# Antibody replacements against a Prevotella SLT domain protein

The target was a transglycosylase SLT domain-containing protein from Prevotella, possibly a single domain of it. The antibody's site spanned helices and loops, mostly near the target's C-terminus.

Target sequence: MMLAFVSTGANAANENDDFDWSPVVDAIIHVESRGNANARNGQYVGVLQMSPTVVKAVNQILKQKGLKRRFSLADRYSVSKSREMFEIFMSYYNPNNSIEKAIRMWKGGTGYSIRATQKYFRKVMQHIDFD

Starting antibody Fv: VH: EVQLVQSGAEVKKPGASVKVSCKASGYTFTRYFMYWVRQAPGQGLEWIGEIYASEGETNFNEKFKSRATLTVDTSTSTAYLELSSLRSEDTAVYYCARGPSGAYWGQGTLVTVSS VL: DIQMTQSPSSLSASVGDRVTITCKASQNIGDDLAWFQQKPGKAPKGLIRSATTLQSGVPSRFSGSGSGTDFTLTISSLQPEDFATYYCQQNDDLPLTFGQGTKVEIK

The predicted pose of the binder on its target:
Amino acid sequence: MMLAFVSTGANAANENDDFDWSPVVDAIIHVESRGNANARNGQYVGVLQMSPTVVKAVNQILKQKGLKRRFSLADRYSVSKSREMFEIFMSYYNPNNSIEKAIRMWKGGTGYSIRATQKYFRKVMQHIDFD
Amino acid sequence: EVQLVQSGAEVKKPGASVKVSCKASGYTFTRYFMYWVRQAPGQGLEWIGEIYASEGETNFNEKFKSRATLTVDTSTSTAYLELSSLRSEDTAVYYCARGPSGAYWGQGTLVTVSS
Amino acid sequence: DIQMTQSPSSLSASVGDRVTITCKASQNIGDDLAWFQQKPGKAPKGLIRSATTLQSGVPSRFSGSGSGTDFTLTISSLQPEDFATYYCQQNDDLPLTFGQGTKVEIK
């Protein structure tokens, strides 16, 4: 995932919004790594193929919230911690819980191109089961 | 249960337009693509295009792009295909299907184009 | 466009037979392949998505395998209701394309 940090004004993130990312995250995991927690592709690691930039972003979000918890780069090899980082990331950068934005942003960063992420978006959507 | 119910058969003359509807029920309409496929008599399946119901974003087979329009009405959970400048070779059964995987299909709408 | 070629074009089989249908893509499509069943006068029905994943409500006698360019649909013990035409479809790149179909007939 390519990530560029842009301050977009007040974030409307709602801690009481219990959006279930599991179907979306499961589909992204399938597309990114087929569930291989040890997958590596250059700087991208683990089931979600997370970059160091995403880990840094998650830690900055935790710091802004006044939380002491921090993630390491090695935590990307942990399935459960990778899922947790995904949710923290989306709580800040995707406060309206848009499924399309989540998928495109995971591929193309916060400044994603619709055209450049179209194949990825369609591919992830093929693997989602909403029940 | 998931259901896709299409509008009834149409008979058109060459040069006319047709608009086929597909009403969805039994799932969250805005979470899926709807795609459209046609099947000429005795022939295989041909993909026309698709629409993402949440945002209205479309993708088309280039063969149809100049003549096909896809829309949705999220308030009625209904997708529409409009095909203009009809020719006799457009005679086919037109299907909607819940995309991208095509798990569920409408019953089909026969469109007959004859002079 | 990605061309999908099915084999055979038709086959005859008896109830209880194991039936195998193959589908070949003109380029690597990963696992982005679906299988459909269509009975005369009826709409297609989704059987398998993502090469191997059974769609909801599809009997376990249906299975899919393969990746890349070569894919297989297997019916482990053919039932009377399985006499139909089967289509593969790639969903890797636009436009989506179907194989020409395989008609499974009673022997």

The site combined nonpolar residues (I99, F121, M125, F130), basic ones (R34, R104, K119, R122, K123) and polar ones (H30, Q118, Q126, H127), along with acids such as E100 and D129. Target residues have no prefix here. Antibody residues carry H: for the heavy chain or L: for the light, and are numbered sequentially along each chain.

All structures and outcomes were computed predictions, with no affinity measured. Each mutant was built on, and compared with, the best design so far, called the template.

## E to S at position H:55 and E to L at position H:57

Both CDR-H2 glutamates lay near the like-charged E100, and H:E57 also formed a salt bridge with R104. Replacing them brought a predicted gain, and this mutant became the template. H:S55 hydrogen-bonded to E100, while H:L57 only grazed R104 and Q118. Relief of charge repulsion probably outweighed the lost salt bridge, though neither replacement was tested alone.

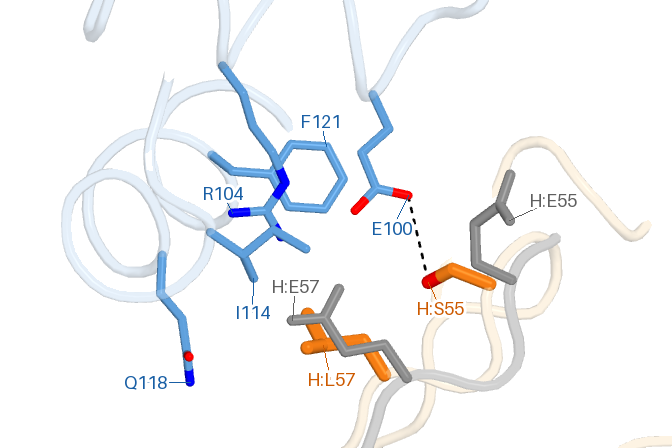
E to S at position H:55 and E to L at position H:57, with old side chains gray, new ones orange, and target residues including E100, R104 and Q118 blue. Here and below, any dashes link polar atoms that lie close in one sampled model; some don't hold up in repeat predictions, and the text doesn't count them.

## Y to I at position H:32 and S to K at position H:55

H:Y32 in CDR-H1 rested against F130, and H:S55 hydrogen-bonded to E100. The result was a predicted loss, so the template stayed. H:I32 still met F130 and H:K55 formed a salt bridge with E100, but some light-chain hydrogen bonds to Q126 disappeared. The new charge pair may not have compensated for the missing aromatic ring, or lysine itself may have fitted poorly.

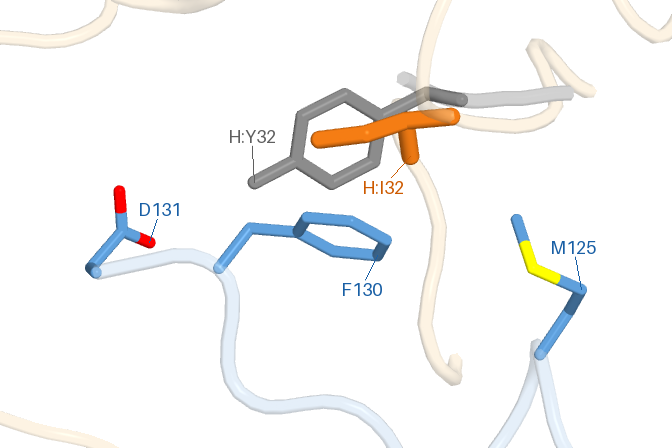
Y to I at position H:32, beside M125, F130 and D131.

## N to Y at position L:91 and L to V at position L:94

In CDR-L3, L:N91 hydrogen-bonded to R122 and Q126, while L:L94 lay against R122. This pair was dropped after a predicted loss. L:Y91 touched Q126 without those hydrogen bonds, L:V94 kept contact with R122, and L:S50 lost its bond to H127. Removing asparagine's amide, which both donates and accepts hydrogen bonds, was a plausible cost, although valine could have contributed.

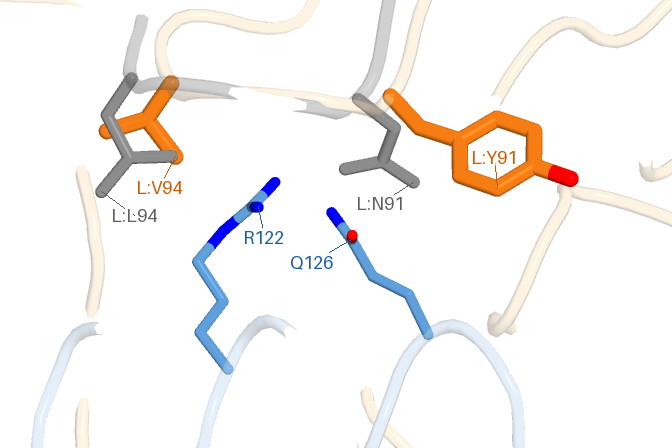
N to Y at position L:91 and L to V at position L:94, with R122 and Q126.

## F to M at position H:33 and L to F at position L:94

H:F33 in CDR-H1 sat against F121 and M125, and L:L94 against R122. A predicted loss followed, leaving the template in place. H:M33 reached M125 but no longer F121, while L:F94 still met R122. A flexible methionine may have been a poor substitute for packing between aromatic rings, but the replacements' effects could not be separated.

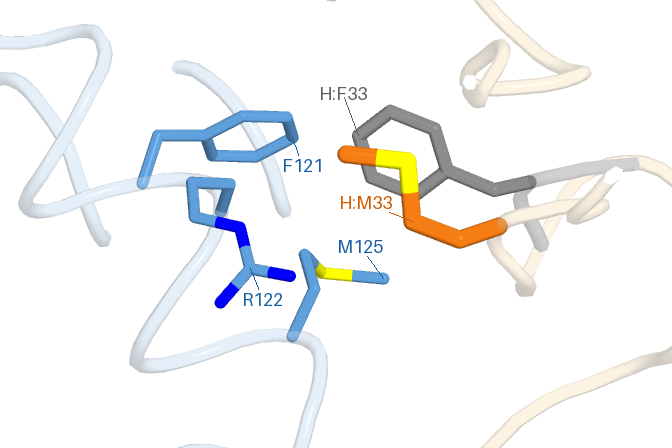
F to M at position H:33, near F121, R122 and M125.

## N to Y at position L:91

Here L:N91, the hydrogen-bond partner of R122 and Q126, was replaced alone. The mutant showed a predicted loss and was set aside. Tyrosine leaned on Q126 and H127 but made none of the earlier hydrogen bonds. It was therefore unfavorable even with L:L94 intact, suggesting that a compact polar group suited this spot better than a bulky ring.

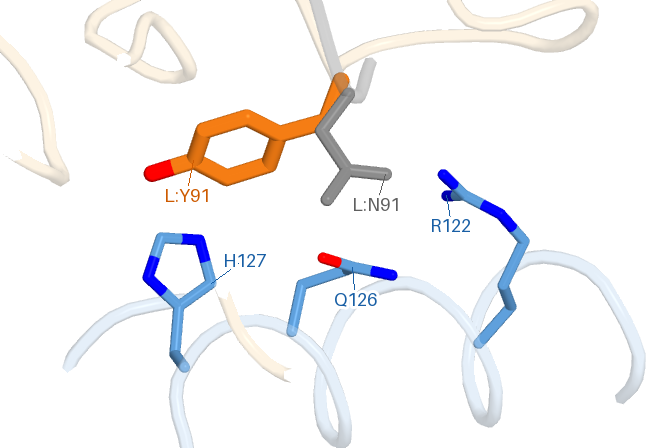
N to Y at position L:91, with R122, Q126 and H127.

## L to Y at position H:57 and D to H at position L:32

H:L57 only brushed R104 and Q118, whereas L:D32 in CDR-L1 formed a salt bridge with K123 and hydrogen bonds with Q126 and H127. The prediction was essentially unchanged, and the template stood. H:Y57 contacted E100 and I114, while L:H32 lay against K123 and Q126 and bonded to H127. Added packing may have offset the lost charge pair.

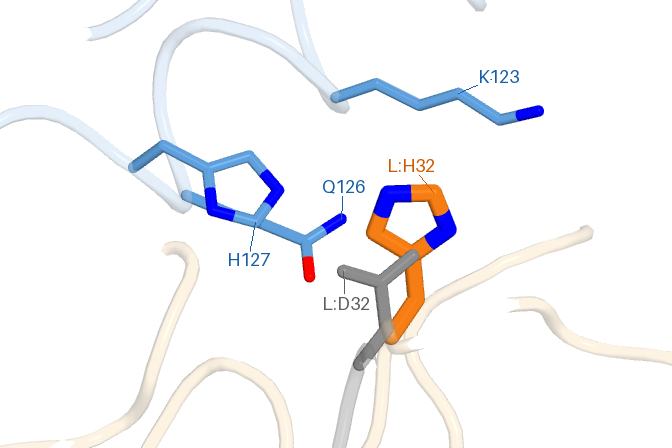
D to H at position L:32, beside K123, Q126 and H127.

## S to P at position H:101

H:S101 in CDR-H3 made only glancing contact with Q126. Proline gave neither a predicted gain nor a loss and was not kept. It had no stable target contact. Elsewhere, Q126 lost some light-chain hydrogen bonds and gained a partner in H:Y35. The serine had probably contributed little.

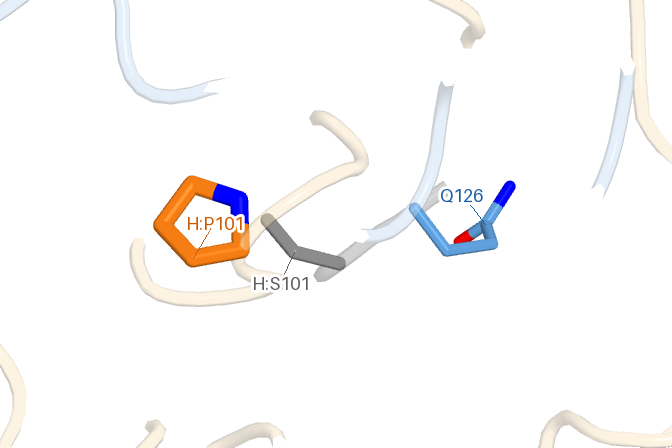
S to P at position H:101, near Q126.

## D to L at position L:31 and L to F at position L:96

L:D31 in CDR-L1 hydrogen-bonded to H30 and paired with the charge of R34, while L:L96 in CDR-L3 touched R122. Predicted binding stayed about level, so neither replacement was adopted. L:L31 rested against R34 and L:F96 against R122, while L:N91 and L:L94 lost contacts. Nonpolar packing may have compensated, but the contacts did not clearly explain this tolerance.

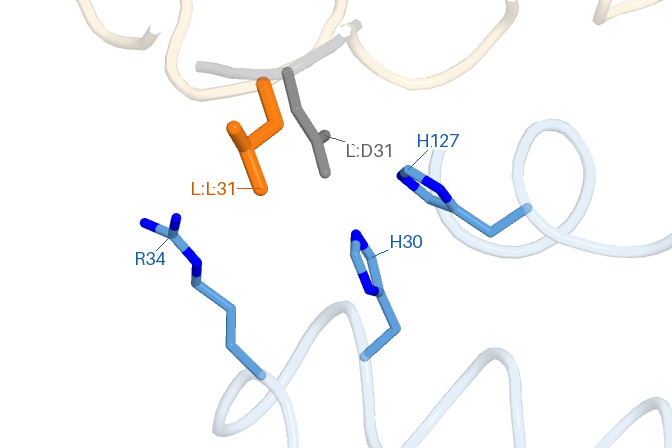
D to L at position L:31, with H30, R34 and H127.

## F to R at position H:33

The ring of H:F33 lay against F121 and M125. Replacing it with arginine caused a large predicted loss, and the template was retained. H:R33 hydrogen-bonded to the backbone of R122, but gave up the nonpolar contacts and brought its positive charge close to that of R122. Lost packing together with repulsion likely explained why it fared worse than the methionine-containing mutant.

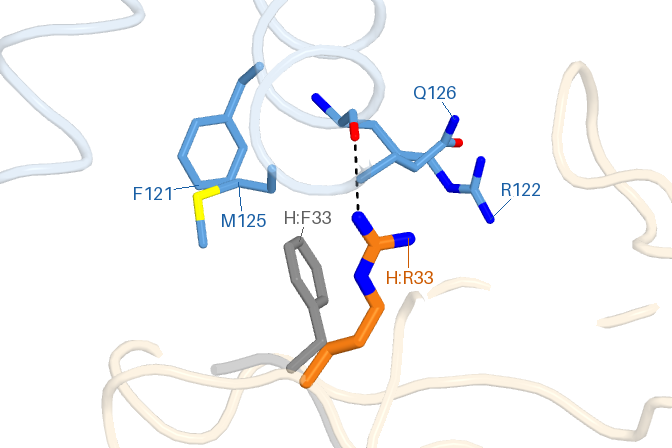
F to R at position H:33, among F121, R122, M125 and Q126.

## A to P at position H:53 and S to T at position L:50

H:A53 in CDR-H2 had no stable target contact, and L:S50 in CDR-L2 hydrogen-bonded to H127. Together the replacements yielded a predicted gain and entered the template. H:P53 likewise made no lasting contact, L:T50 traded the hydrogen bond for packing against H127, and H:Y32 gained a bond to the backbone of F130. Proline may have stiffened its loop, or threonine's extra methyl group improved the fit; neither was isolated.

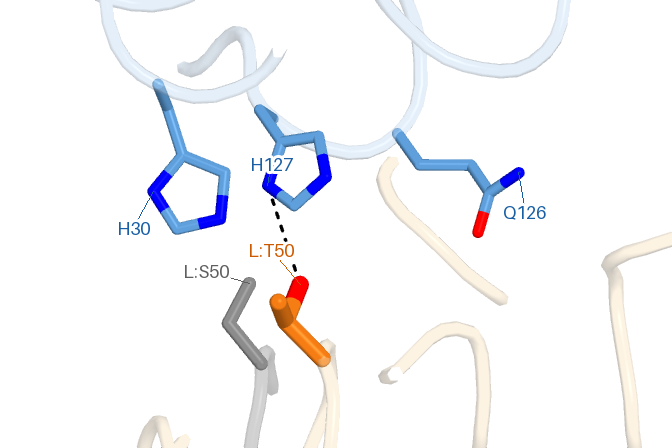
S to T at position L:50, near H30, Q126 and H127.

## N to Y at position H:59 and T to H at position L:50

H:N59 in CDR-H2 hydrogen-bonded to Q118, and L:T50 sat against H127. This mutant registered a predicted loss and was discarded. Yet H:Y59 kept the Q118 bond and added contact with R122, while L:H50 still met H127 and bonded to the backbone of Q126. The contacts did not explain the outcome.

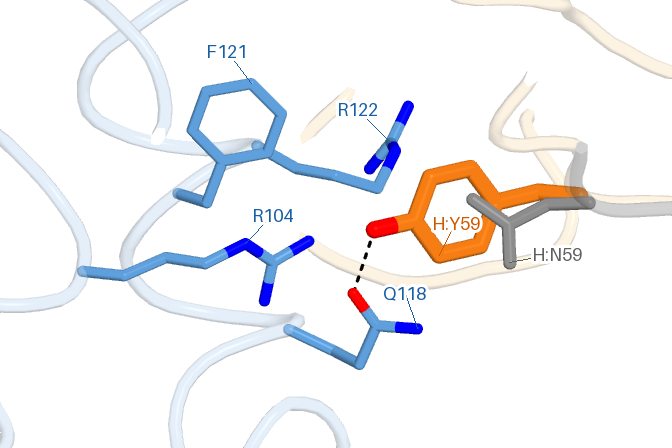
N to Y at position H:59, with R104, Q118, F121 and R122.

## L to A at position L:96

In this template, L:L96 only skimmed R122. Shortening it produced a predicted gain, and the mutant became the template. L:A96 had no stable target contact, and L:N91 lost its side-chain hydrogen bond to Q126, so no new contact accounted for the gain. A smaller residue might have eased local packing, although the earlier mutant containing phenylalanine here had been tolerated.

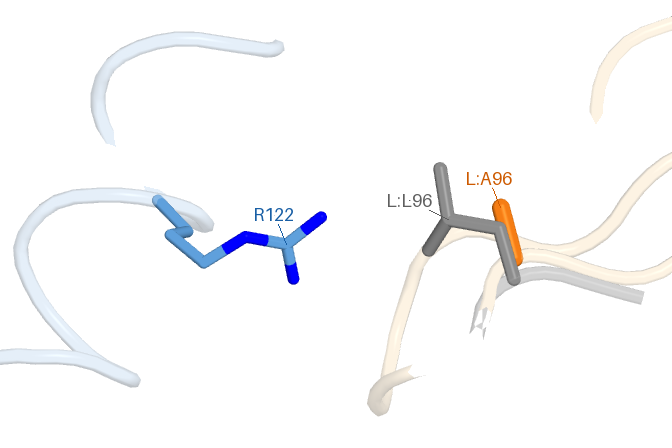
L to A at position L:96, beside R122.

## Y to T at position H:32 and L to K at position L:94

H:Y32 lay against F130 and hydrogen-bonded to its backbone, while L:L94 touched R122. The outcome was a predicted loss, and the template held. H:T32 still met F130 but lost the bond, and L:K94 scarcely reached R122. A smaller side chain beside F130, a positive charge near R122, or both probably outweighed a new salt bridge between L:R49 and D129.

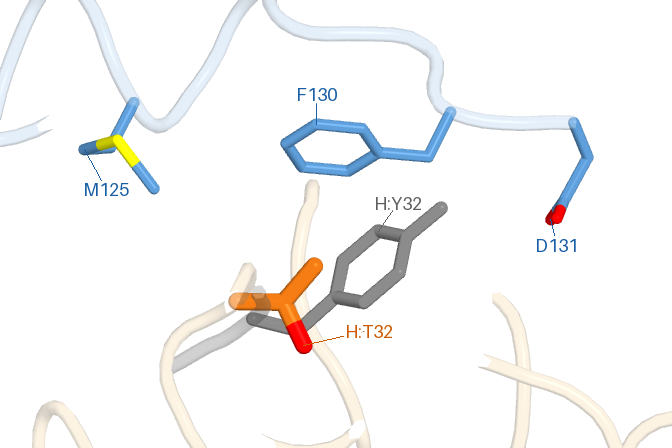
Y to T at position H:32, near M125, F130 and D131.

## E to D at position H:50 and Y to I at position H:52

In CDR-H2, H:E50 formed a salt bridge with R122, and H:Y52 covered F121 and M125. The predicted loss was large, and neither replacement was kept. H:D50 preserved the bridge and H:I52 touched F121, R122 and M125. However, H:F33 lost contact with F121, and the hydrogen bonds from H:S55 to E100 and H:N59 to Q118 vanished. The shorter acid or the missing ring may have shifted how these loops sat.

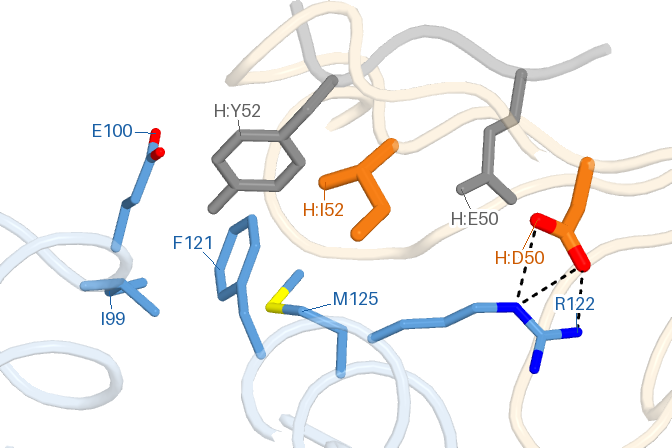
E to D at position H:50 and Y to I at position H:52, with E100, F121, R122 and M125.

## The resulting design

The best design overall was the template established by L to A at position L:96: VH: EVQLVQSGAEVKKPGASVKVSCKASGYTFTRYFMYWVRQAPGQGLEWIGEIYPSSGLTNFNEKFKSRATLTVDTSTSTAYLELSSLRSEDTAVYYCARGPSGAYWGQGTLVTVSS VL: DIQMTQSPSSLSASVGDRVTITCKASQNIGDDLAWFQQKPGKAPKGLIRTATTLQSGVPSRFSGSGSGTDFTLTISSLQPEDFATYYCQQNDDLPATFGQGTKVEIK

It carried H:P53, H:S55, H:L57, L:T50 and L:A96, and showed a large predicted gain over the start. Its interface was modelled with confidence, with H:L57 now resting against F121.

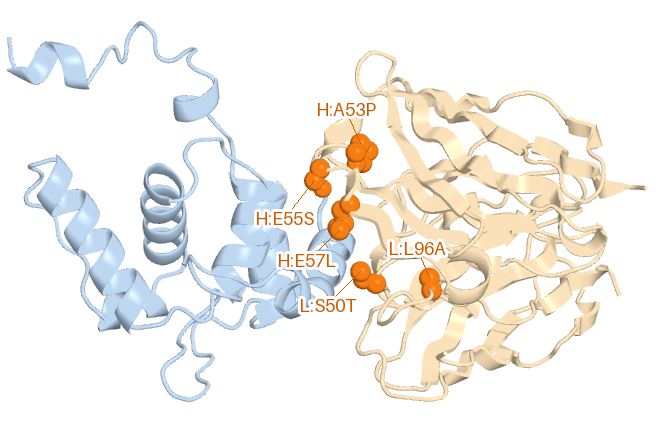
The whole final complex, with the target pale blue, the antibody pale orange and side chains that differ from the start as orange spheres.

## What this target wanted from a binder

The predictions favored aromatic side chains over the nonpolar surface: H:F33 and H:Y52 on F121 and M125, and H:Y32, joined by H:R31, on F130. Acids faced the basic residues, pairing H:E50 with R122, L:D92 with K119 and K123, L:D32 with K123, and L:D31 with R34. The last two appeared replaceable in double mutants.

Compact polar residues supplied hydrogen bonds, from L:N91 to R122 and Q126, H:S55 to E100, and H:N59 to Q118. The predictions also favored keeping L:L94 against R122, a small alanine at L:96, and H:P53 together with L:T50.

They argued most directly against arginine at H:33 and tyrosine at L:91. With less certainty, because the replacements came in pairs, they disfavored acids beside E100, lysine at L:94, enlarging H:59 and L:50 together, and removing the heavy chain's aromatic contacts.